The target was an arylsulfatase from Halomonas, possibly a single domain of it: MKKIALVHATPLAIEPIHHAFSESWPDAELMNLLDDSLSKDRNRIHDDEIFFEKRIAALAHYAMKCRADGILFTCSAFGDAIDKVANAQHIPILKPNEGMFRLALEQGRKIGMVATFKPAVKGMVDEFEMMKHELGIPEATLETVLVEDGRQALAEGNVEAHNQLVAEAVANMPACDAYMLAHFSTSCAKDTVEKKTNKMVLSSPEGAVSLLKKHFSQE

The starting binder was a helical miniprotein of 68 residues: MSERLEAYLKYIRILLRKLRRYRRRGLDKIPENFPLIRKYKKALARSMRVVVKEGGFEELREVLKEFQ

Structure prediction before any mutation:
């Protein structure tokens, strides 16, 4: 079967992606690589992109030494670095939100997104903008809301406070055809948001597994 | 200005910013970066043609000045 390397910048992403694999691709062999200083350093170091590019490349190369058939980065703040290594390698190396962005654009043209990690926002917005042009639907729009207090709550272990803050953010957004939870760590809010708002909510782990599995489908 | 034209100008800014980042560090001269740079340049060329066809030549010139 296929061996998939999951590369994390926070332990908060591990359970959500393993749950998504257990639901939709249980046959995949999973390997976890964690550099739990990546997100902290991204938030503190603002003008040294080569520093992060080298770290992302090193993690990808290690996964390939472990004979991974595909690599999924679960961290949203390193898209340019991931693109660089992905375009230099022969196996699929995916960013965390590619699958979710495609699913959202299947629902309609007005899309909302809730983020909790500020350093990832501009990169993710750029990724969505590029995706809609690649799909030939430049008229699609993205509304983004940043809920930094949610990140803080989750870092303190207060999952309920995190989920309530995310749900409130979605409830207060303009009407959209779908609402995206931008980070793997925010996916735990999905049920709370759906119950509070009765809106179409998408998470990145589900989309990531779907897209990655599609890469290896033969029939 | 139409929503389509505005969307393409935004896309062009994103592509130019990515290309500028590589150029400023000489990274556009490293062979392992050529596939990604080529991808961005192709998308840029297509998008610029759309903007000109849609009558946005002056808007495009202003965007290009931002990256000179």
């Amino acid at each position: 079967m296929k061996k998939i390397a999951l590369v994390h910048a926070t332990p908060l992403a591990i359970e959500p992606i393993h749950h998504a694999f257990s639901e939709s691709w249980p046959d995949a062999e999973l390997m976890n690589l964690l550099d739990d200083s990546l997100s902290k350093d991204r938030n503190r170091i603002h003008d040294d992109e080569i520093f992060f590019e080298k770290r992302i490349a090193a993690l990808a190369h290690y996964a390939m030494k472990c004979r991974a058939d595909g690599i999924l980065f679960t961290c949203s703040a390193f898209g340019d670095a991931i693109d660089k290594v992905a375009n230099a390698q022969h196996i699929p190396i995916l960013k965390p939100n590619e699958g979710m962005f495609r699913l959202a654009l299947e629902q309609g043209r007005k899309i909302g997104m809730v983020a909790t990690f500020k350093p990832a926002v501009k990169g993710m917005v750029d990724e969505f903008e590029m995706m809609k042009h690649e799909l030939g639907i430049p008229e699609a729009t993205l509304e983004t809301v940043l809920v930094e207090d949610g990140r803080q709550a989750l870092a303190e272990g207060n999952v309920e406070a995190h989920n309530q803050l995310v749900a409130e953010a979605v409830a207060n957004m303009p009407a959209c055809d779908a609402y995206m939870l931008a980070h793997f760590s925010t996916s735990c809010a999905k049920d709370t948001v759906e119950k509070k708002t009765n809106k179409m909510v998408l998470s990145s782990p589900e989309g990531a597994v779907s897209l990655l599995k599609k890469h290896f489908s033969q029939e | 200005m139409s929503e389509r034209l505005e969307a393409y100008l935004k896309y062009i800014r994103i592509l130019l910013r990515k290309l500028r980042r590589y150029r400023r560090r000489g990274l556009d001269k490293i062979p392992e970066n050529f596939p990604l740079i080529r991808k961005y340049k192709k998308a840029l060329a297509r998008s610029m043609r759309v903007v000109v066809k849609e009558g946005g030549f002056e808007e495009l010139r202003e965007v290009l000045k931002e990256f000179q």

The site was mostly helical and rich in acidic side chains, including the target's Glu49, Glu53, Asp80, Asp126 and Glu129. Its Ile50, Met130, His133 and Pro138 offered surfaces for packing. The binder lay against it mainly through its first helix. All structures and outcomes here were computed, and none was checked by experiment. Each trial was compared with the baseline, the best design up to that point.

In trial 1, given Pro35 to Gly, predicted binding stayed about level. Both residues, in the binder's second helix, only grazed target Asn87. Elsewhere, binder Leu27 replaced Arg25 against target Ile50, and binder Asn33 met target Lys84, with no evident net benefit. The edit was not kept.

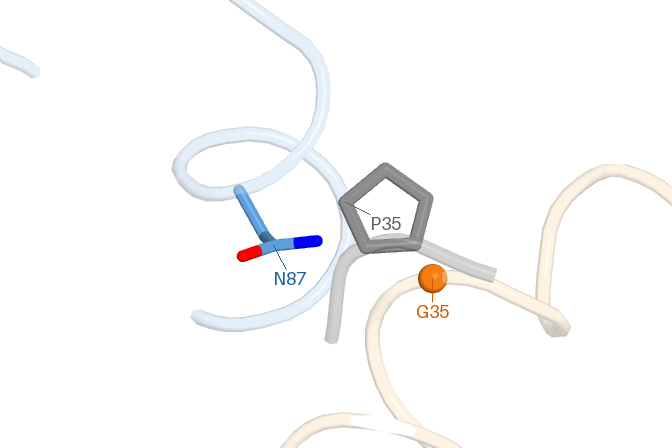
Pro35 to Gly near target Asn87, with the old side chain gray, the new residue orange and the target's residues blue. Here and below, any dashes link polar atoms that lie close in one sampled model; the text follows the consensus of the predictions, so the two can differ.

With Tyr11 to Asp in trial 2, the binder was expected to bind far less tightly. The tyrosine had rested on target Met130 and His133, and the variant could not be placed reliably. A short, charged side chain was probably a poor substitute for a ring covering methionine, especially on an acidic surface.

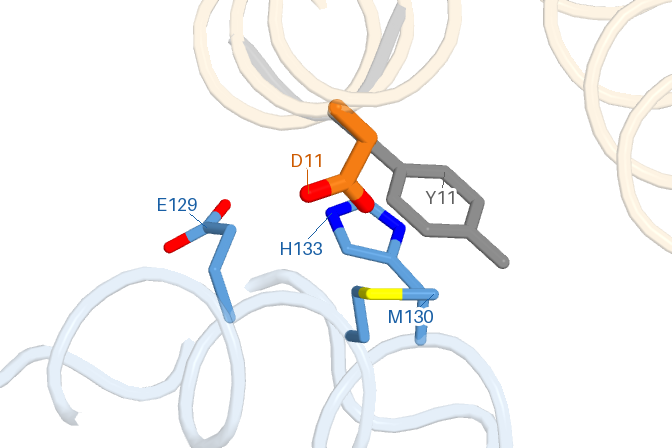
Tyr11 to Asp, laid onto the baseline pose, with target Glu129, Met130 and His133.

Adding Tyr11 to Ile, Arg25 to Tyr, Leu36 to Ala and Lys39 to Ala in trial 3 was predicted to make binding far weaker. No dependable complex emerged. Losing the binder's Tyr11 ring was a plausible cause, but its Leu36 had also packed against target Asp83 and Asn87, and the effects could not be separated.

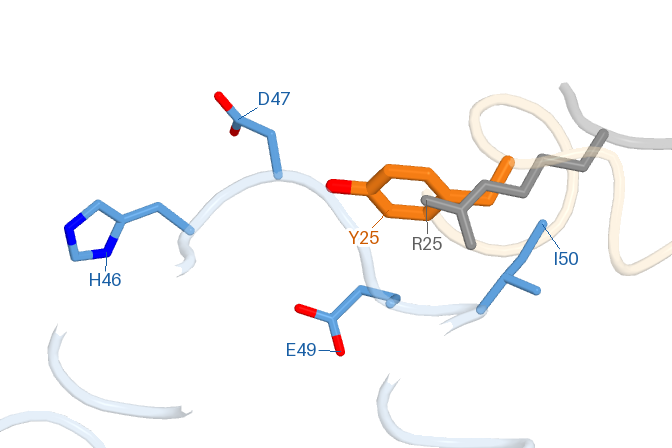
Arg25 to Tyr, with target His46, Asp47, Glu49 and Ile50.

Trial 4, Ala7 to Ile with Arg25 to Asn, amounted to a predicted setback. Binder Ile7 still met target Pro138, but the backbone hydrogen bond to target His133 was gone, perhaps displaced by the branched side chain. Binder Asn25 scarcely reached target Ile50, where the longer arginine had packed. Either loss could have mattered.

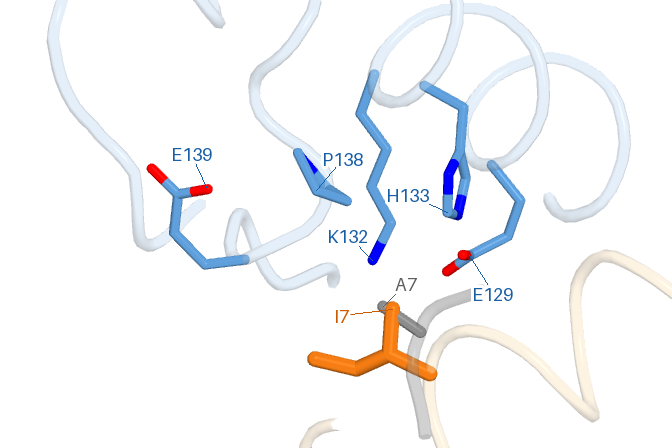
Ala7 to Ile, with target Glu129, Lys132, His133 and Pro138.

The verdict on trial 5, Ala7 to Val, Lys10 to Asn, Lys18 to Asp and Leu36 to Met, was that modelled binding worsened greatly. The variant's placement was uncertain. Binder Lys10 and Lys18 had formed salt bridges with target Glu129 and Asp80, respectively, so removing both charges and setting an acid opposite Asp80 probably contributed.

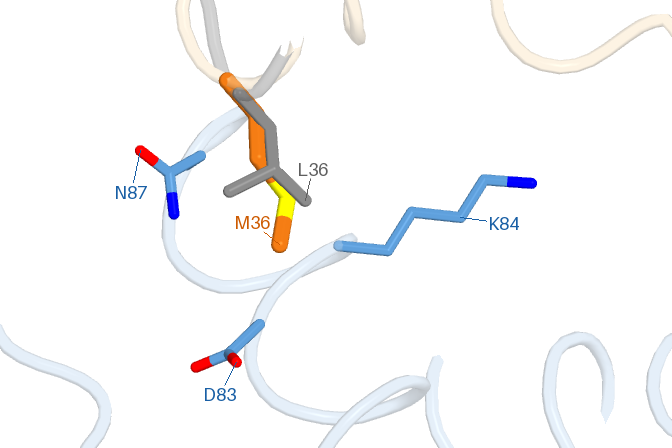
Leu36 to Met, laid onto the baseline pose, with target Asp83, Lys84 and Asn87.

Once the binder acquired Tyr8 to Lys in trial 6, the complex was predicted to be far less stable. The tyrosine had lain against target His133 and Pro138, and no convincing arrangement survived its replacement. Flexible, charged lysine presumably could not supply the flat face that suited those rings.

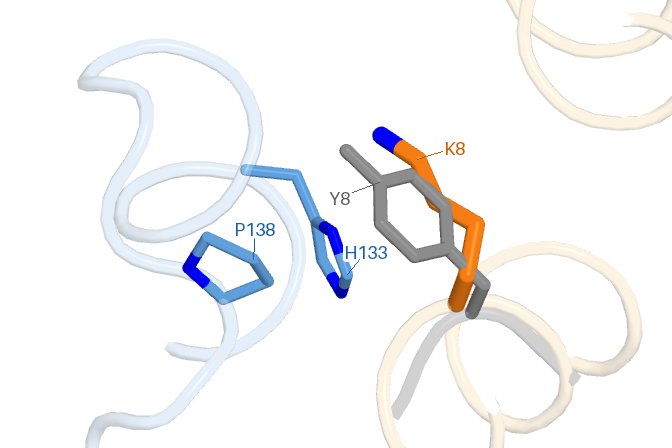
Tyr8 to Lys, with target His133 and Pro138.

In trial 7, given Tyr22 to Ala, predicted binding dropped. The tyrosine, late in the first helix, had only brushed target Lys84, and alanine made no lasting contact. So small a change in contacts did not explain the result.

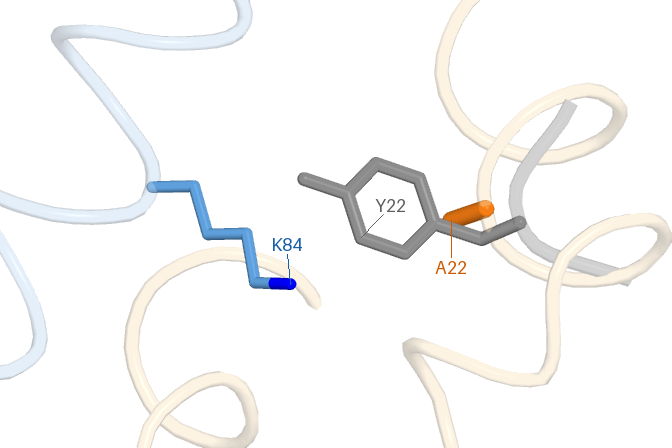
Tyr22 to Ala, with target Lys84.

With Tyr11 to Gln, Ile14 to Asn, Arg17 to Trp and Lys18 to Ile in trial 8, the binder was expected to bind far less tightly. It found no well-defined position. Binder Ile14 had nestled among target Asp126, Glu129 and Met130, while binder Arg17 and Lys18 had paired with target Asp126 and Asp80. The middle of the helix probably lost packing and charge pairing together.

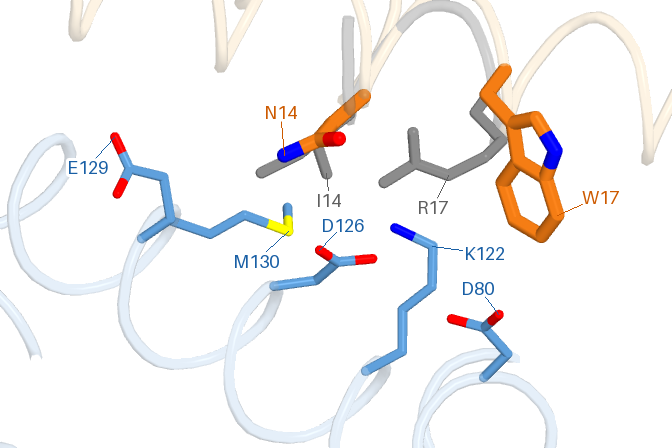
Ile14 to Asn and Arg17 to Trp, laid onto the baseline pose, with target Lys122, Asp126, Glu129 and Met130.

Adding Ile14 to Pro, Leu15 to Gln, Arg25 to Met and Tyr40 to Lys in trial 9 made computed binding far weaker. No trustworthy pose remained. Binder Ile14, Tyr40 and, marginally, Leu15 had all touched target Met130. The edits may have stripped its nonpolar surroundings, and proline, lacking a backbone amide hydrogen, may have distorted the helix.

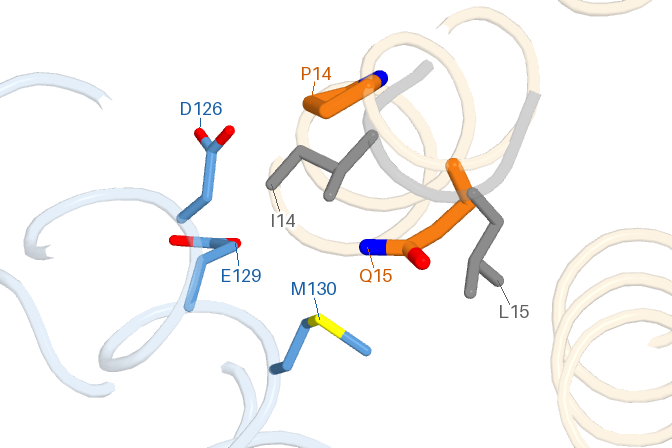
Ile14 to Pro and Leu15 to Gln, laid onto the baseline pose, with target Asp126, Glu129 and Met130.

Trial 10, Lys10 to Arg, amounted to a predicted improvement. Arginine preserved the packing and salt bridge with target Glu129, although it approached the like charge of target Lys132. Its broad guanidinium group may have engaged the carboxylate well enough to outweigh that repulsion. This design became the baseline.

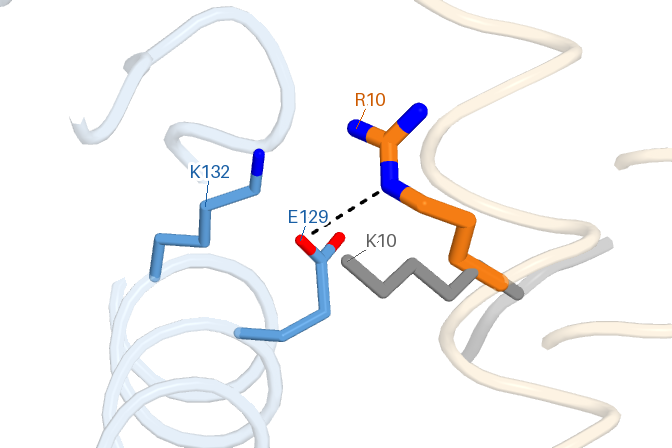
Lys10 to Arg, with target Glu129 and Lys132.

The verdict on trial 11, Tyr11 to Lys, Leu15 to Val, Leu36 to Phe and Tyr40 to Arg, was that predicted binding worsened sharply. The binder could not be positioned with confidence. Both tyrosines had leaned on target Met130, suggesting that positive charge was no replacement for aromatic packing there, though the other edits may have contributed.

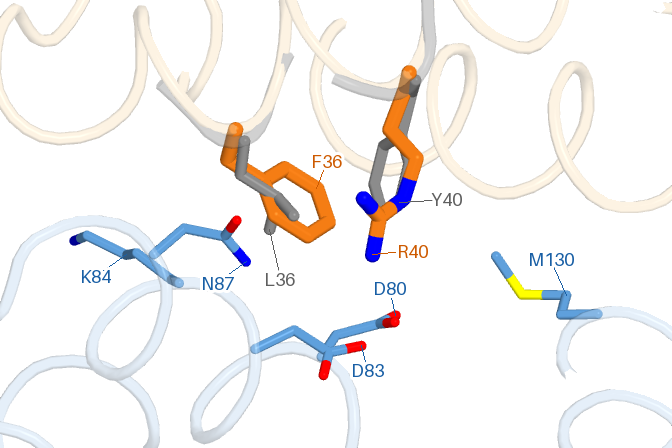
Leu36 to Phe and Tyr40 to Arg, laid onto the baseline pose, with target Asp83, Lys84, Asn87 and Met130.

Once the binder acquired Ala7 to Phe, Leu27 to Trp, Glu32 to Tyr and Leu36 to Tyr in trial 12, the complex was expected to be far less stable. Its geometry was unresolved. Binder Ala7 had sat against target His133 and Pro138, and the leucines against target Ile50, Asp83 and Lys84. Large rings may have crowded these spots.

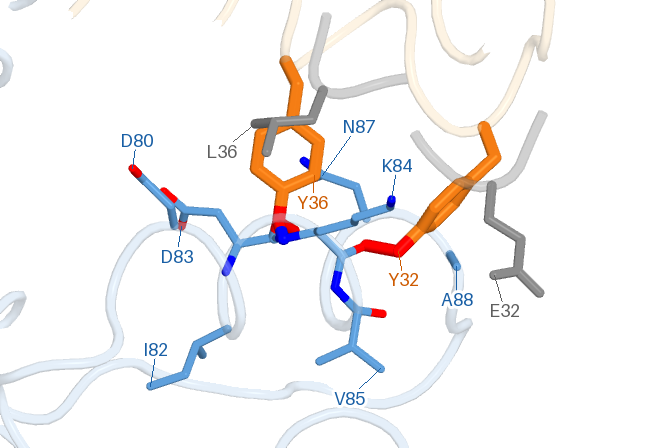
Leu36 to Tyr and Glu32 to Tyr, with target Asp80, Asp83, Lys84 and Asn87.

In trial 13, given Arg23 to Glu and Arg25 to His, modelled binding stayed about level. Binder position 23 had no persistent target contact in either form. In the baseline, binder Arg25 hydrogen-bonded to the backbone of target Asp47, whereas histidine packed against target Ile50, apparently an even exchange. The baseline was unchanged.

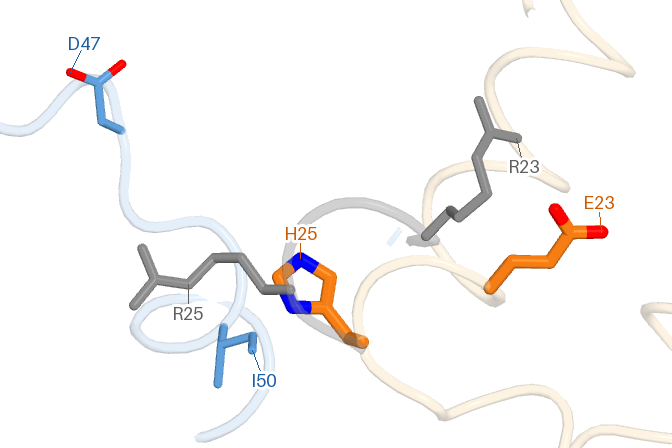
Arg25 to His and Arg23 to Glu, with target Asp47 and Ile50.

With Ala7 to Ser and Arg21 to Phe in trial 14, the binder was expected to bind more tightly. Serine retained alanine's contacts and added hydrogen bonds to target Glu129, Lys132, His133 and the backbone of Pro138, its hydroxyl seemingly small enough to fit. Binder position 21 gave up a salt bridge with target Glu49 and packed against target Glu53, while binder Glu3 gained contact with target Glu139 and Thr141. Neither edit could be credited alone, and both were carried forward.

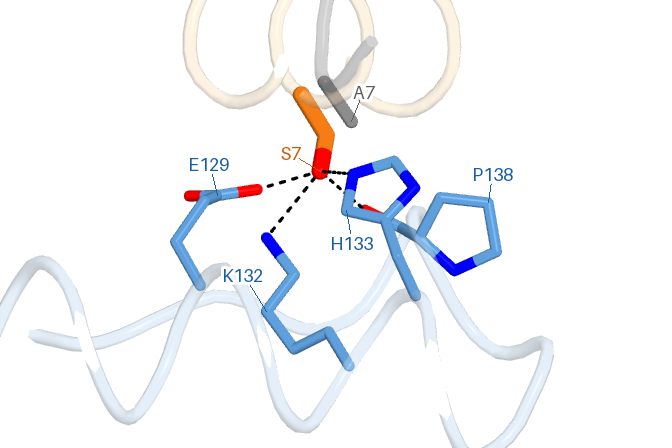
Ala7 to Ser, with target Glu129, Lys132, His133 and Pro138.

Adding Ser7 to Pro in trial 15 was predicted to make binding far weaker. The variant had no reliable placement. Proline removed the hydroxyl that had bonded around target His133 and probably also disturbed the helix where its backbone met that residue.

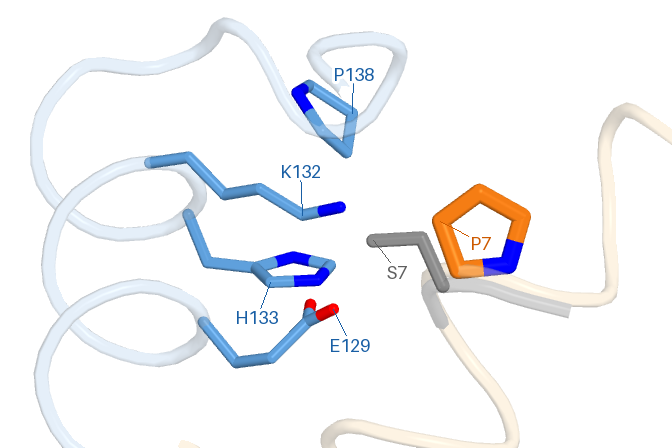
Ser7 to Pro, with target Glu129, Lys132, His133 and Pro138.

Trial 16, Arg23 to Glu, Arg25 to His, Leu27 to Gln and Lys65 to Arg, amounted to a predicted improvement. In the binder's loop, Gln27 hydrogen-bonded to target Lys84, which leucine had only skimmed. Binder His25 and Phe21 settled against target Ile50, while binder positions 23 and 65 made no sustained contact. The edits at 23 and 25 had been neutral on an earlier baseline, making glutamine a plausible but unproven contributor. All four were kept.

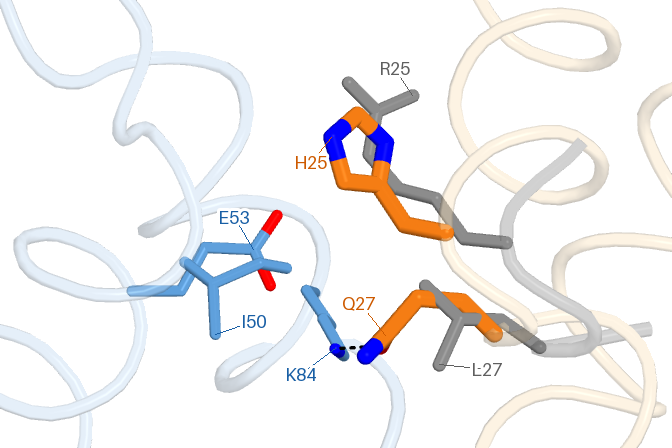
Leu27 to Gln and Arg25 to His, with target Ile50, Glu53 and Lys84.

That design, combining the edits of trials 10, 14 and 16, was the best overall, with a confidently modelled interface and far better predicted binding than the start: MSERLESYLRYIRILLRKLRFYERHGQDKIPENFPLIRKYKKALARSMRVVVKEGGFEELREVLREFQ

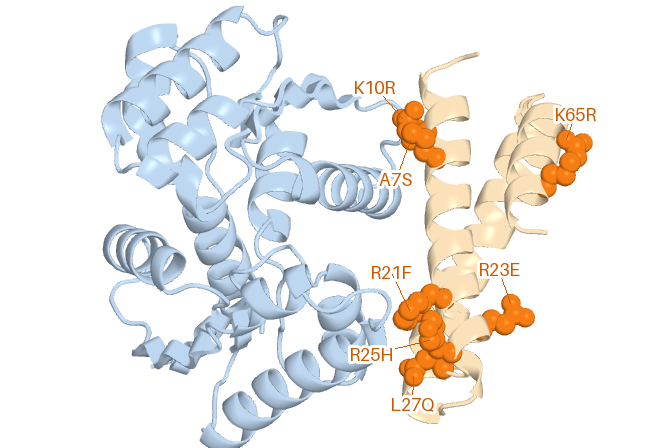
The final complex, with the target pale blue, the binder pale orange and side chains that differ from the start as orange spheres.

The predictions favored a binder whose first helix combined packing with well-placed positive charge. Aromatic Tyr8 and Tyr11 and nonpolar Ile14 covered the target's Met130, His133 and Pro138 patch, while binder Arg10, Arg17 and Lys18 paired with target Glu129, Asp126 and Asp80. Binder position 7 appeared to suit a small residue capable of hydrogen bonding. At the other end, the favored design set rings at 21 and 25 against target Ile50, and Tyr22 and polar Gln27 against target Lys84. The predictions argued against replacing the binder's Tyr8 or Tyr11 with charged residues, trimming its Tyr22, or putting proline in its first helix. Less certainly, because those edits came in groups, they also disfavored bulk at position 7 and loss of the central salt bridges.